Mutating a nanobody against General stress protein 26

The target is General stress protein 26 from Alphaproteobacteria, possibly a single domain of it.

Target sequence: MTLYGNLSQEEAVDKVWELVDAIGVCMLVTWDGERQRSRPVAARPNRERHAIYFLTDEASAKKDQIHRFPLVSLNFADHHGNNYLAVSGRADVSDDRVMIREIFSVNDRAWWASPEDPAIRLITFQPEEAEIWGGLGRLRAVVALLRAAISGANPRLGDSRKVSGL

Starting nanobody, numbered sequentially rather than by an antibody scheme: QVQLQESGGGLVQPGGSLRLSCAASGSTSSIILMGWYRQPPGKQREWVATIFSVGPTWYADSVKGRFAISRDNAKNTVYLQMNDLKPEDTAVYYCNAWMKNAMSWGQGTQVTVSS

Modelled complex:
């Protein structure tokens, strides 16, 4: 059993990305102006780009929801119930054909015959904050994931880094 | 690999109830979540409900309060209890299962709600 409350900031960030990759599927929660809307999605993390990618359909209501309200959340649970992860951040929807071709896999053929299907859209999610629960919910950590805007830009932010928790 | 078999569809009057079943076999210990989608006549397949292997459930807004997803871990079976059925619930209902790098679909079961 891993004790998340004892993790350094860097270890906690590592654990977030590890869990996203290891679990691989989540519920994407969007806001439509009146209610939260949820659906399962396959998560494609790329830590070096600070992004998690998803494929969706242009006819999907979530495209308009993300355009209007880009702050969204992802909810993961592993199949043994040892780890839960909630990630919040901002999403954008595009028709970036280069990235769609790059991430399209054999499993996406359940939805689309090829990466060239004009209905495919890319969701690009940039994580900002996460919460990890382990040990059947007994252990919890809150993790800041939006480091580049805070940690590297201004030496005075050293004390501000503590305040932002990010 | 995971194989899925749906059952329990049929014809029902508005306001009636049905319970769908989805039996999973094969490598079922790898399943992260299972759920139901539906395809109404002439429309694209749409998500209905999801259950994580560890219990949490999620619903499309159009079925909240009327539908309940549940699972029997001993039988590797997921159920969709559909109450207060409406004509717009008419669709082919598909079970699916999600693993890290794979998903499986059932063959579908027809639900028709008409007077």
């Amino acid at each position: 059993m891993t004790l998340y409350g004892n993790l350094s900031q860097e270890e906690a960030v590592d654990k977030v990305w590890e869990l996203v990759d290891a679990i691989g599927v989540c519920m994407l929660v969007t806001w439509d102006g009146e209610r939260q809307r949820s659906r399962p999605v396959a998560a494609r993390p790329n830590r070096e780009r600070h992004a998690i990618y998803f494929l969706t359909d242009e006819a999907s209501a979530k495209k308009d929801q993300i355009h209007r309200f880009p702050l969204v959340s992802l909810n993961f649970a592993d199949h043994h119930g040892n780890n839960y992860l909630a990630v919040s951040g901002r999403a954008d929807v595009s028709d970036d054909r280069v990235m769609i071709r790059e991430i399209f896999s054999v499993n996406d053929r359940a939805w689309w015959a090829s990466p060239e299907d004009p209905a495919i859209r890319l969701i690009t999610f940039q994580p900002e904050e996460a919460e990890i629960w382990g040990g059947l919910g007994r252990l919890r950590a809150v993790v800041a994931l939006l480091r580049a805007a805070i940690s590297g830009a201004n030496p005075r932010l050293g004390d501000s880094r503590k305040v932002s928790g990010l | 690999q995971v194989q899925l078999q749906e059952s329990g569809g049929g014809l029902v009057q508005p306001g009636g109830s049905l319970r769908l079943s989805c039996a999973a076999s094969g490598s079922t210990s790898s399943i992260i979540l299972m759920g139901w989608y539906r395809q109404p006549p002439g429309k694209q397949r749409e998500w209905v409900a999801t259950i994580f292997s560890v219990g949490p459930t999620w619903y499309a807004d159009s079925v909240k309060g009327r539908f309940a997803i549940s699972r029997d871990n001993a039988k590797n079976t997921v159920y969709l209890q559909m109450n207060d059925l409406k004509p717009e619930d008419t669709a082919v209902y598909y079970c699916n299962a999600w693993m890290k790098n794979a998903m499986s679909w059932g063959q579908g079961t027809q639900v028709t709600v008409s007077s």

All structures and changes in binding described here are computer predictions, not laboratory measurements.

Problem 1. The nanobody's L33, in CDR1, rests against the target's V25 and P40. With the starting design as the baseline, what does L33F do?

Solution. Predicted affinity decreases sharply, and no reliable complex emerges. A rigid aromatic ring probably fits poorly into the space between these two hydrophobic residues. L33 stays.

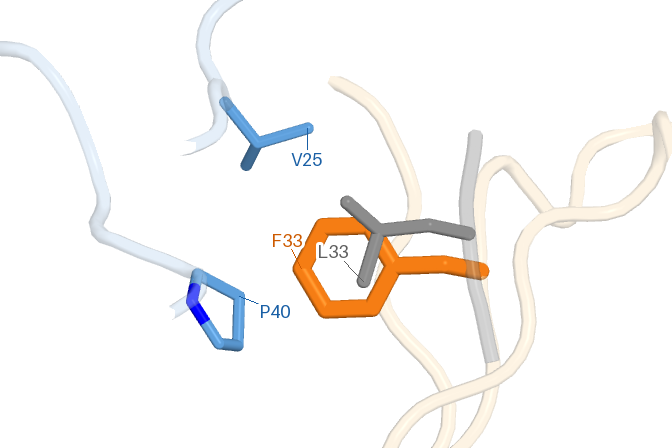
L33F beside V25 and P40, with the old side chain gray, the new one orange and target residues blue. The close-ups each come from a single predicted structure, whose polar contacts are dashed; a bond that most other predictions lack is treated as absent in the text.

Problem 2. In CDR2, F52 lies against the target's M27 and A77. How does F52V fare?

Solution. The variant is predicted to bind far worse, with no dependable placement on the target. Valine is hydrophobic too, but likely too short to cover the surface that the ring did. F52 stays.

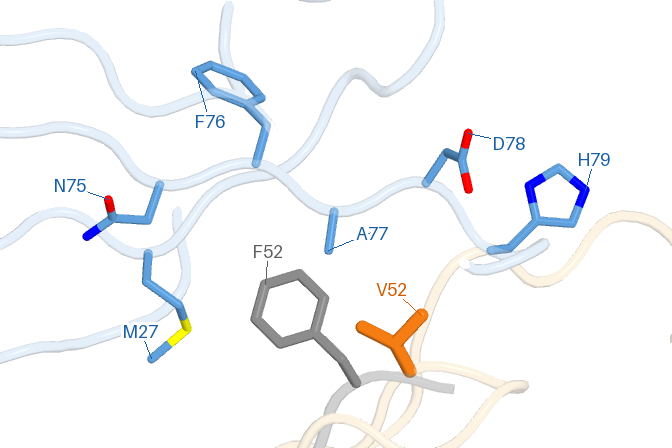
F52V near target residues M27, F76 and A77.

Problem 3. S29 in CDR1 grazes the target's H79, while T50 in CDR2 contacts the target's M27. What follows from S29N/T50L?

Solution. The pair is predicted to diminish binding greatly, and the docking becomes uncertain. Leucine may crowd M27, which several nanobody side chains already surround, but the two effects cannot be separated. Neither mutation is kept.

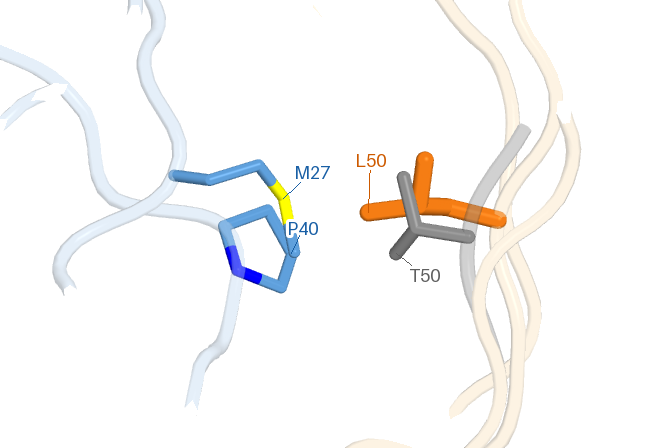
T50L with the target's M27 and P40.

Problem 4. F52R puts a long, charged side chain where the ring meets the target's M27 and A77. What is the effect?

Solution. Predicted binding is greatly reduced, leaving no trustworthy arrangement to inspect. Burying a charge against nonpolar residues is costly, which plausibly accounts for the loss. The baseline is unchanged.

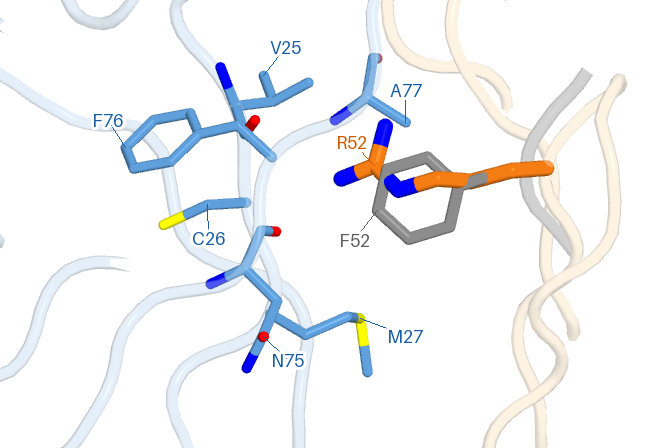
F52R, laid onto the earlier design's pose, near target residues V25, M27 and A77.

Problem 5. L33 touches the target's V25 and P40, and S53 in CDR2 brushes the target's H79. How does L33M/S53T compare with the baseline?

Solution. Predicted affinity increases, and this becomes the baseline. M33 keeps both of leucine's partners and T53 still only brushes H79, while the nanobody's V54 loses touch with the target's H80. The contacts do not explain the gain, though flexible methionine may settle into a space that phenylalanine could not.

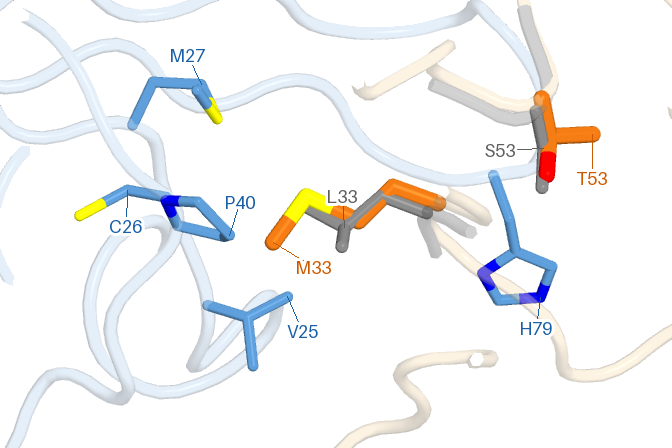
L33M/S53T with target residues V25, P40 and H79.

Problem 6. V54 in CDR2 sits against the target's H79, G81 and Y84. What happens with V54A?

Solution. This mutation is predicted to boost binding and is carried forward. Of the three partners, alanine retains only Y84, but the nanobody's P56 now reaches Y84 too, and its M33 gains the target's C26. A smaller side chain may let the neighboring loops sit closer.

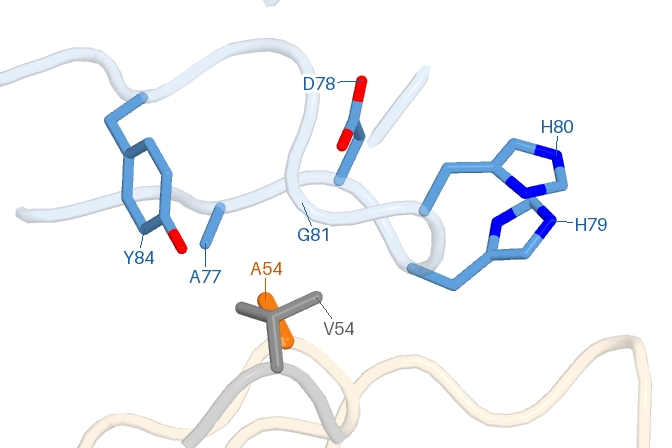
V54A near the target's H79, G81 and Y84.

Problem 7. I32 in CDR1 now contacts the target's I23, V25 and H79. What does I32Y do?

Solution. It is expected to hurt considerably, and the nanobody finds no convincing position. Tyrosine is probably too bulky for the gap between V25 and the H79 loop. I32 stays.

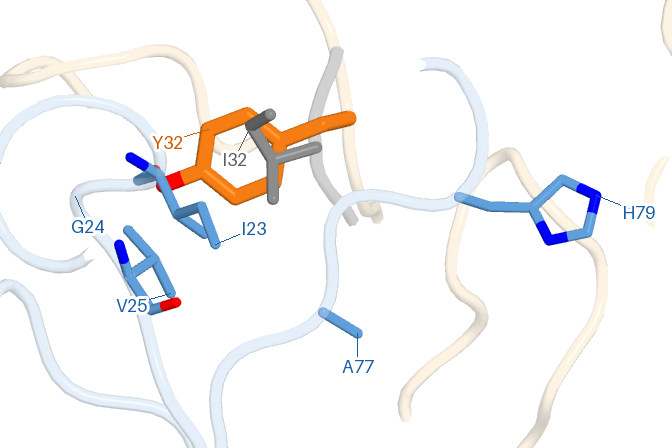
I32Y among target residues I23, V25 and H79.

Problem 8. S29 lightly touches the target's H79. K100 in CDR3 forms a salt bridge with the target's D21, hydrogen bonds to that residue's backbone and leans on the adjacent A22. How does S29Q/K100L fare?

Solution. Predicted affinity decreases steeply, without a reliable complex. Leucine cannot pair with an acidic side chain, making the lost salt bridge a likely cause, although glutamine may contribute. Both are discarded.

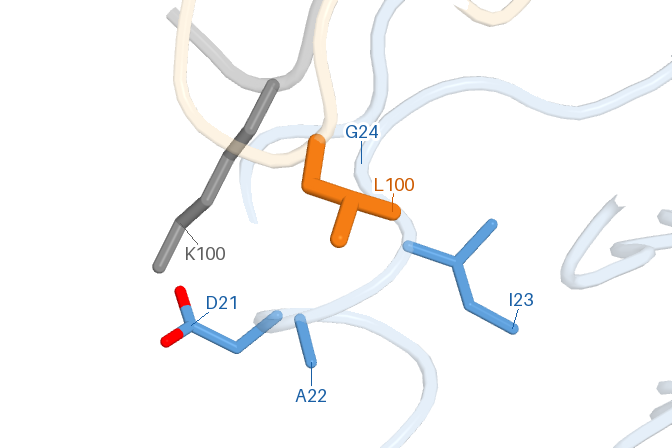
K100L beside the target's D21 and A22.

Problem 9. T53 lies against the target's H79, and M99 in CDR3 just reaches the target's V25. What comes of T53S/M99I?

Solution. The design is predicted to bind much worse and is set aside. S53 still meets H79, but I99 has no steady partner. The nanobody's M33 also loses C26, its P56 loses Y84, and its K100 loses the hydrogen bond to D21. Such scattered losses suggest a shift in seating, which either mutation could cause.

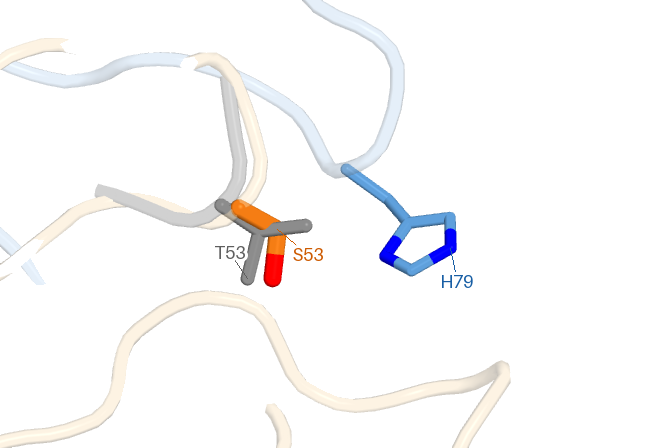
T53S next to the target's H79.

Problem 10. F52 covers the target's M27 and A77, while Y59, also in CDR2, skims the target's S38. What is the result of F52W/Y59N?

Solution. Predicted binding is strongly reduced, so neither is kept. W52 touches the target's V25, C26, F76 and A77 but gives up M27, and N59 makes no steady contact. The nanobody's T50 loses M27 as well, I32 loses H79 and M33 loses C26. The larger ring may push its neighbors away, though Y59N could share the blame.

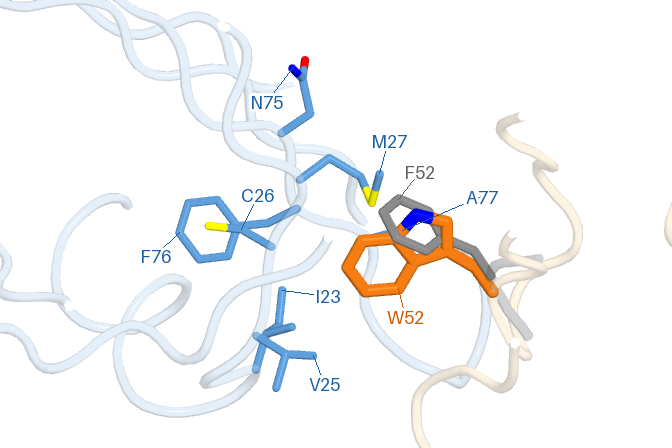
F52W with target residues V25, C26, M27, F76 and A77.

Problem 11. S29 makes only glancing contact with the target's H79, and M34, also in CDR1, has no steady contact with the target. How does S29D/M34T compare?

Solution. Predicted binding is improved, giving a new baseline. D29 makes a backbone hydrogen bond with H79 and both hydrogen bonds to and rests against the target's H80. The nanobody's F52 gains F76 and its A54 gains A77 and H79, while I32 leaves H79. A carboxylate is a good partner for histidine, so aspartate plausibly anchors this loop. T34 still makes no steady contact, but an indirect contribution remains possible.

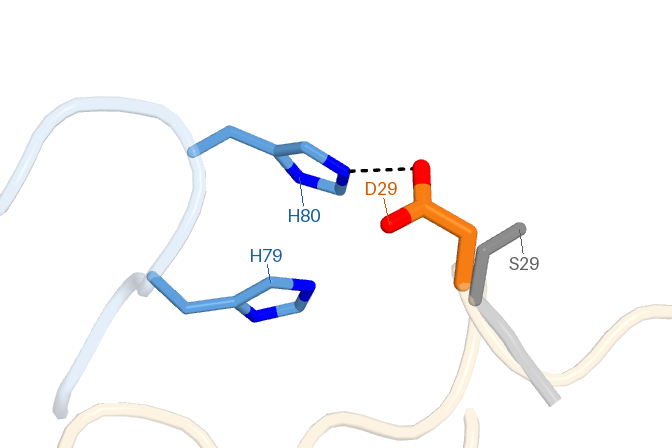
S29D beside the target's H79 and H80.

Problem 12. In this baseline, I32 contacts only the target's V25. What does I32V do?

Solution. Predicted binding is essentially unchanged. Valine keeps V25 and also touches the target's I23, suggesting that either compact, branched hydrophobic residue fits. The baseline retains I32.

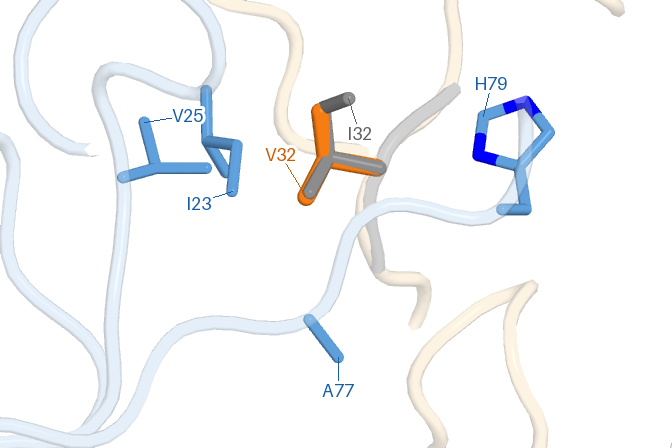
I32V near target residues I23 and V25.

Problem 13. M103 in CDR3 lies against the target's W111 and makes a backbone hydrogen bond with N107 in the same helix. How does M103T fare?

Solution. It is predicted to diminish binding substantially and is dropped. Threonine keeps the backbone bond and adds another hydrogen bond to N107, but no longer reaches W111. Elsewhere, the nanobody's M33 loses C26, A54 loses its packing against Y84, and K100 loses its hydrogen bond to D21. The added polar bond apparently cannot replace a long side chain lying on the tryptophan ring.

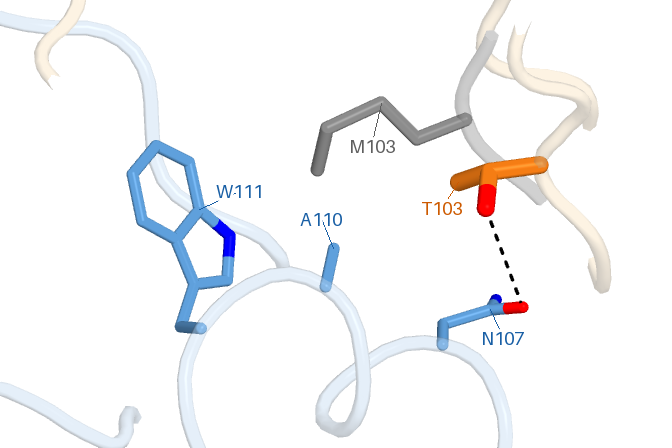
M103T with the target's N107, A110 and W111.

Problem 14. D29 hydrogen bonds with the target's H79 and H80, and I32 touches the target's V25. What follows from D29S/I32T?

Solution. Predicted affinity decreases markedly, and the baseline stands. S29 merely grazes H79, while T32 still meets V25. The nanobody's K100 gains packing against D21, but F52 loses F76, and A54 loses A77 and a backbone hydrogen bond with Y84. Releasing the histidine loop probably matters, and a polar threonine beside V25 may add to the cost.

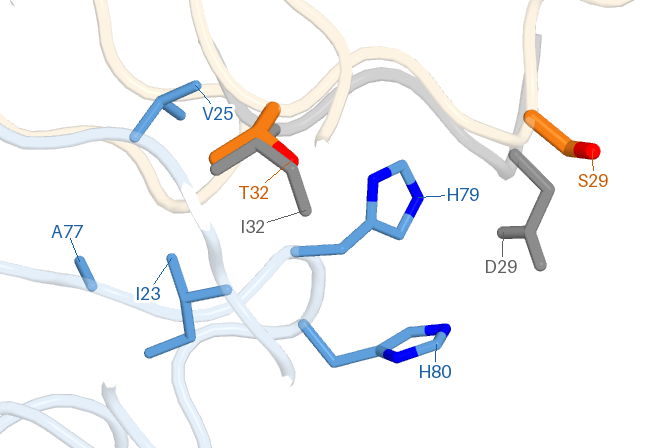
D29S/I32T with target residues V25, H79 and H80.

Problem 15. I31 in CDR1 and N101 in CDR3 make slight contact with the target's H79 and N107, respectively. What is the effect of I31M/N101T?

Solution. The pair is expected to hurt badly, and no credible complex forms. Such light contacts do not explain the loss, though either residue might help shape its own loop. Neither mutation is adopted.

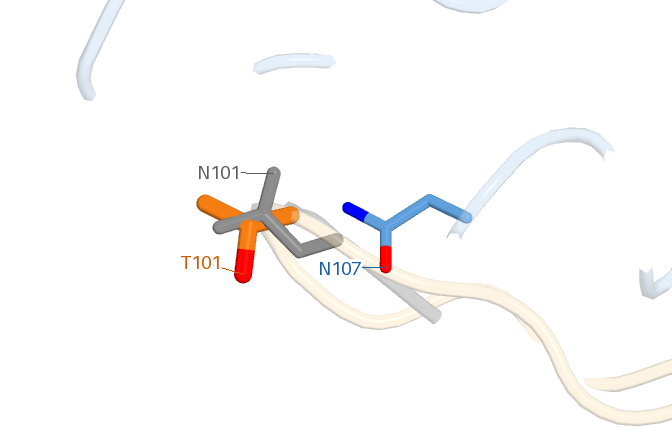
N101T beside the target's N107.

Problem 16. A54 now nestles against the target's A77, H79 and Y84, with a backbone hydrogen bond to Y84. What does A54E do?

Solution. The variant is predicted to bind far worse, with its placement unresolved. Glutamate probably brings too much bulk and charge to a snug site where even valine did less well than alanine. A54 stays.

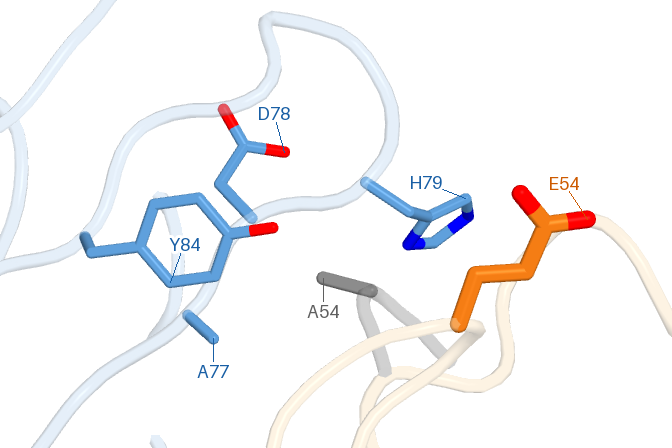
A54E, laid onto the earlier design's pose, near target residues A77, H79 and Y84.

Problem 17. D29 engages the target's H79 and H80, while M103 touches the target's W111 and makes a backbone hydrogen bond with N107. How does D29S/M103Q compare?

Solution. Predicted binding is reduced, though less severely than with D29S/I32T or M103T, and the pair is not kept. S29 again gives up the histidine hydrogen bonds. Q103 holds W111 but loses the bond with N107, while the nanobody's W58 loses S38 and its K100 loses the D21 salt bridge. Glutamine's length may preserve packing that threonine could not, but its effect is not isolated.

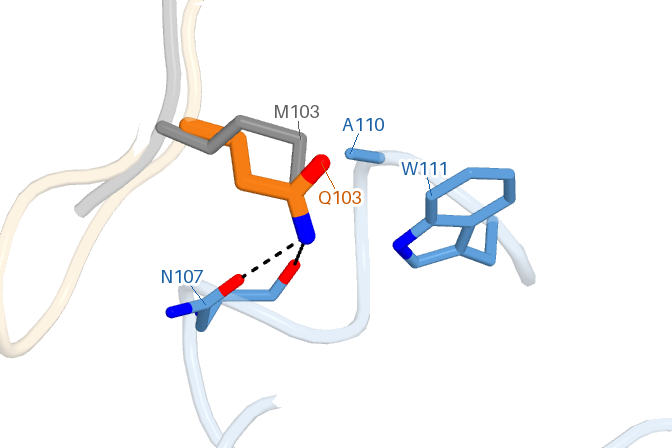
M103Q with the target's N107, A110 and W111.

The best design overall comes from trial 11 and carries S29D/L33M/M34T/S53T/V54A. It is predicted to bind far better than the start, with a confidently modelled interface.

Final sequence: QVQLQESGGGLVQPGGSLRLSCAASGSTDSIIMTGWYRQPPGKQREWVATIFTAGPTWYADSVKGRFAISRDNAKNTVYLQMNDLKPEDTAVYYCNAWMKNAMSWGQGTQVTVSS

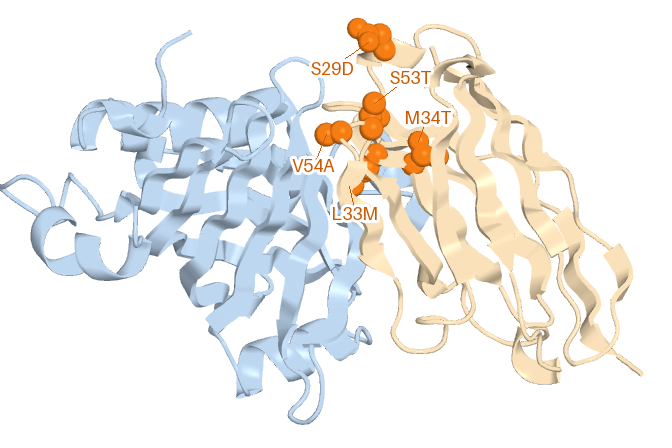
The whole final complex, with the target pale blue, the nanobody pale orange and side chains that differ from the start as orange spheres.

The predictions favor a close-fitting hydrophobic center over the target's strands around V25, M27, P40 and A77. On the nanobody, that means isoleucine or valine at 32, flexible methionine at 33 and phenylalanine at 52. The nanobody's W47, W58 and W98 also cover these strands, its Y37 and W105 meet the target's W111, and its D61 pairs with the target's R35, although none of these was varied.

Around that center, the predictions favor alanine at nanobody position 54 against the target's Y84, aspartate at 29 for H79 and H80, lysine at 100 for D21, and a long side chain such as methionine at 103 for W111. The preferences at 29 and 100, like that for methionine over leucine at 33, rest on paired mutations and are less certain.

The predictions argue against aromatic rings at 32 or 33, a small or charged residue at 52, bulk or charge at 54, and a short polar residue at 103. Added contacts alone are a poor guide, since predicted affinity fell when they came at the expense of the packing on the target's M27 or W111.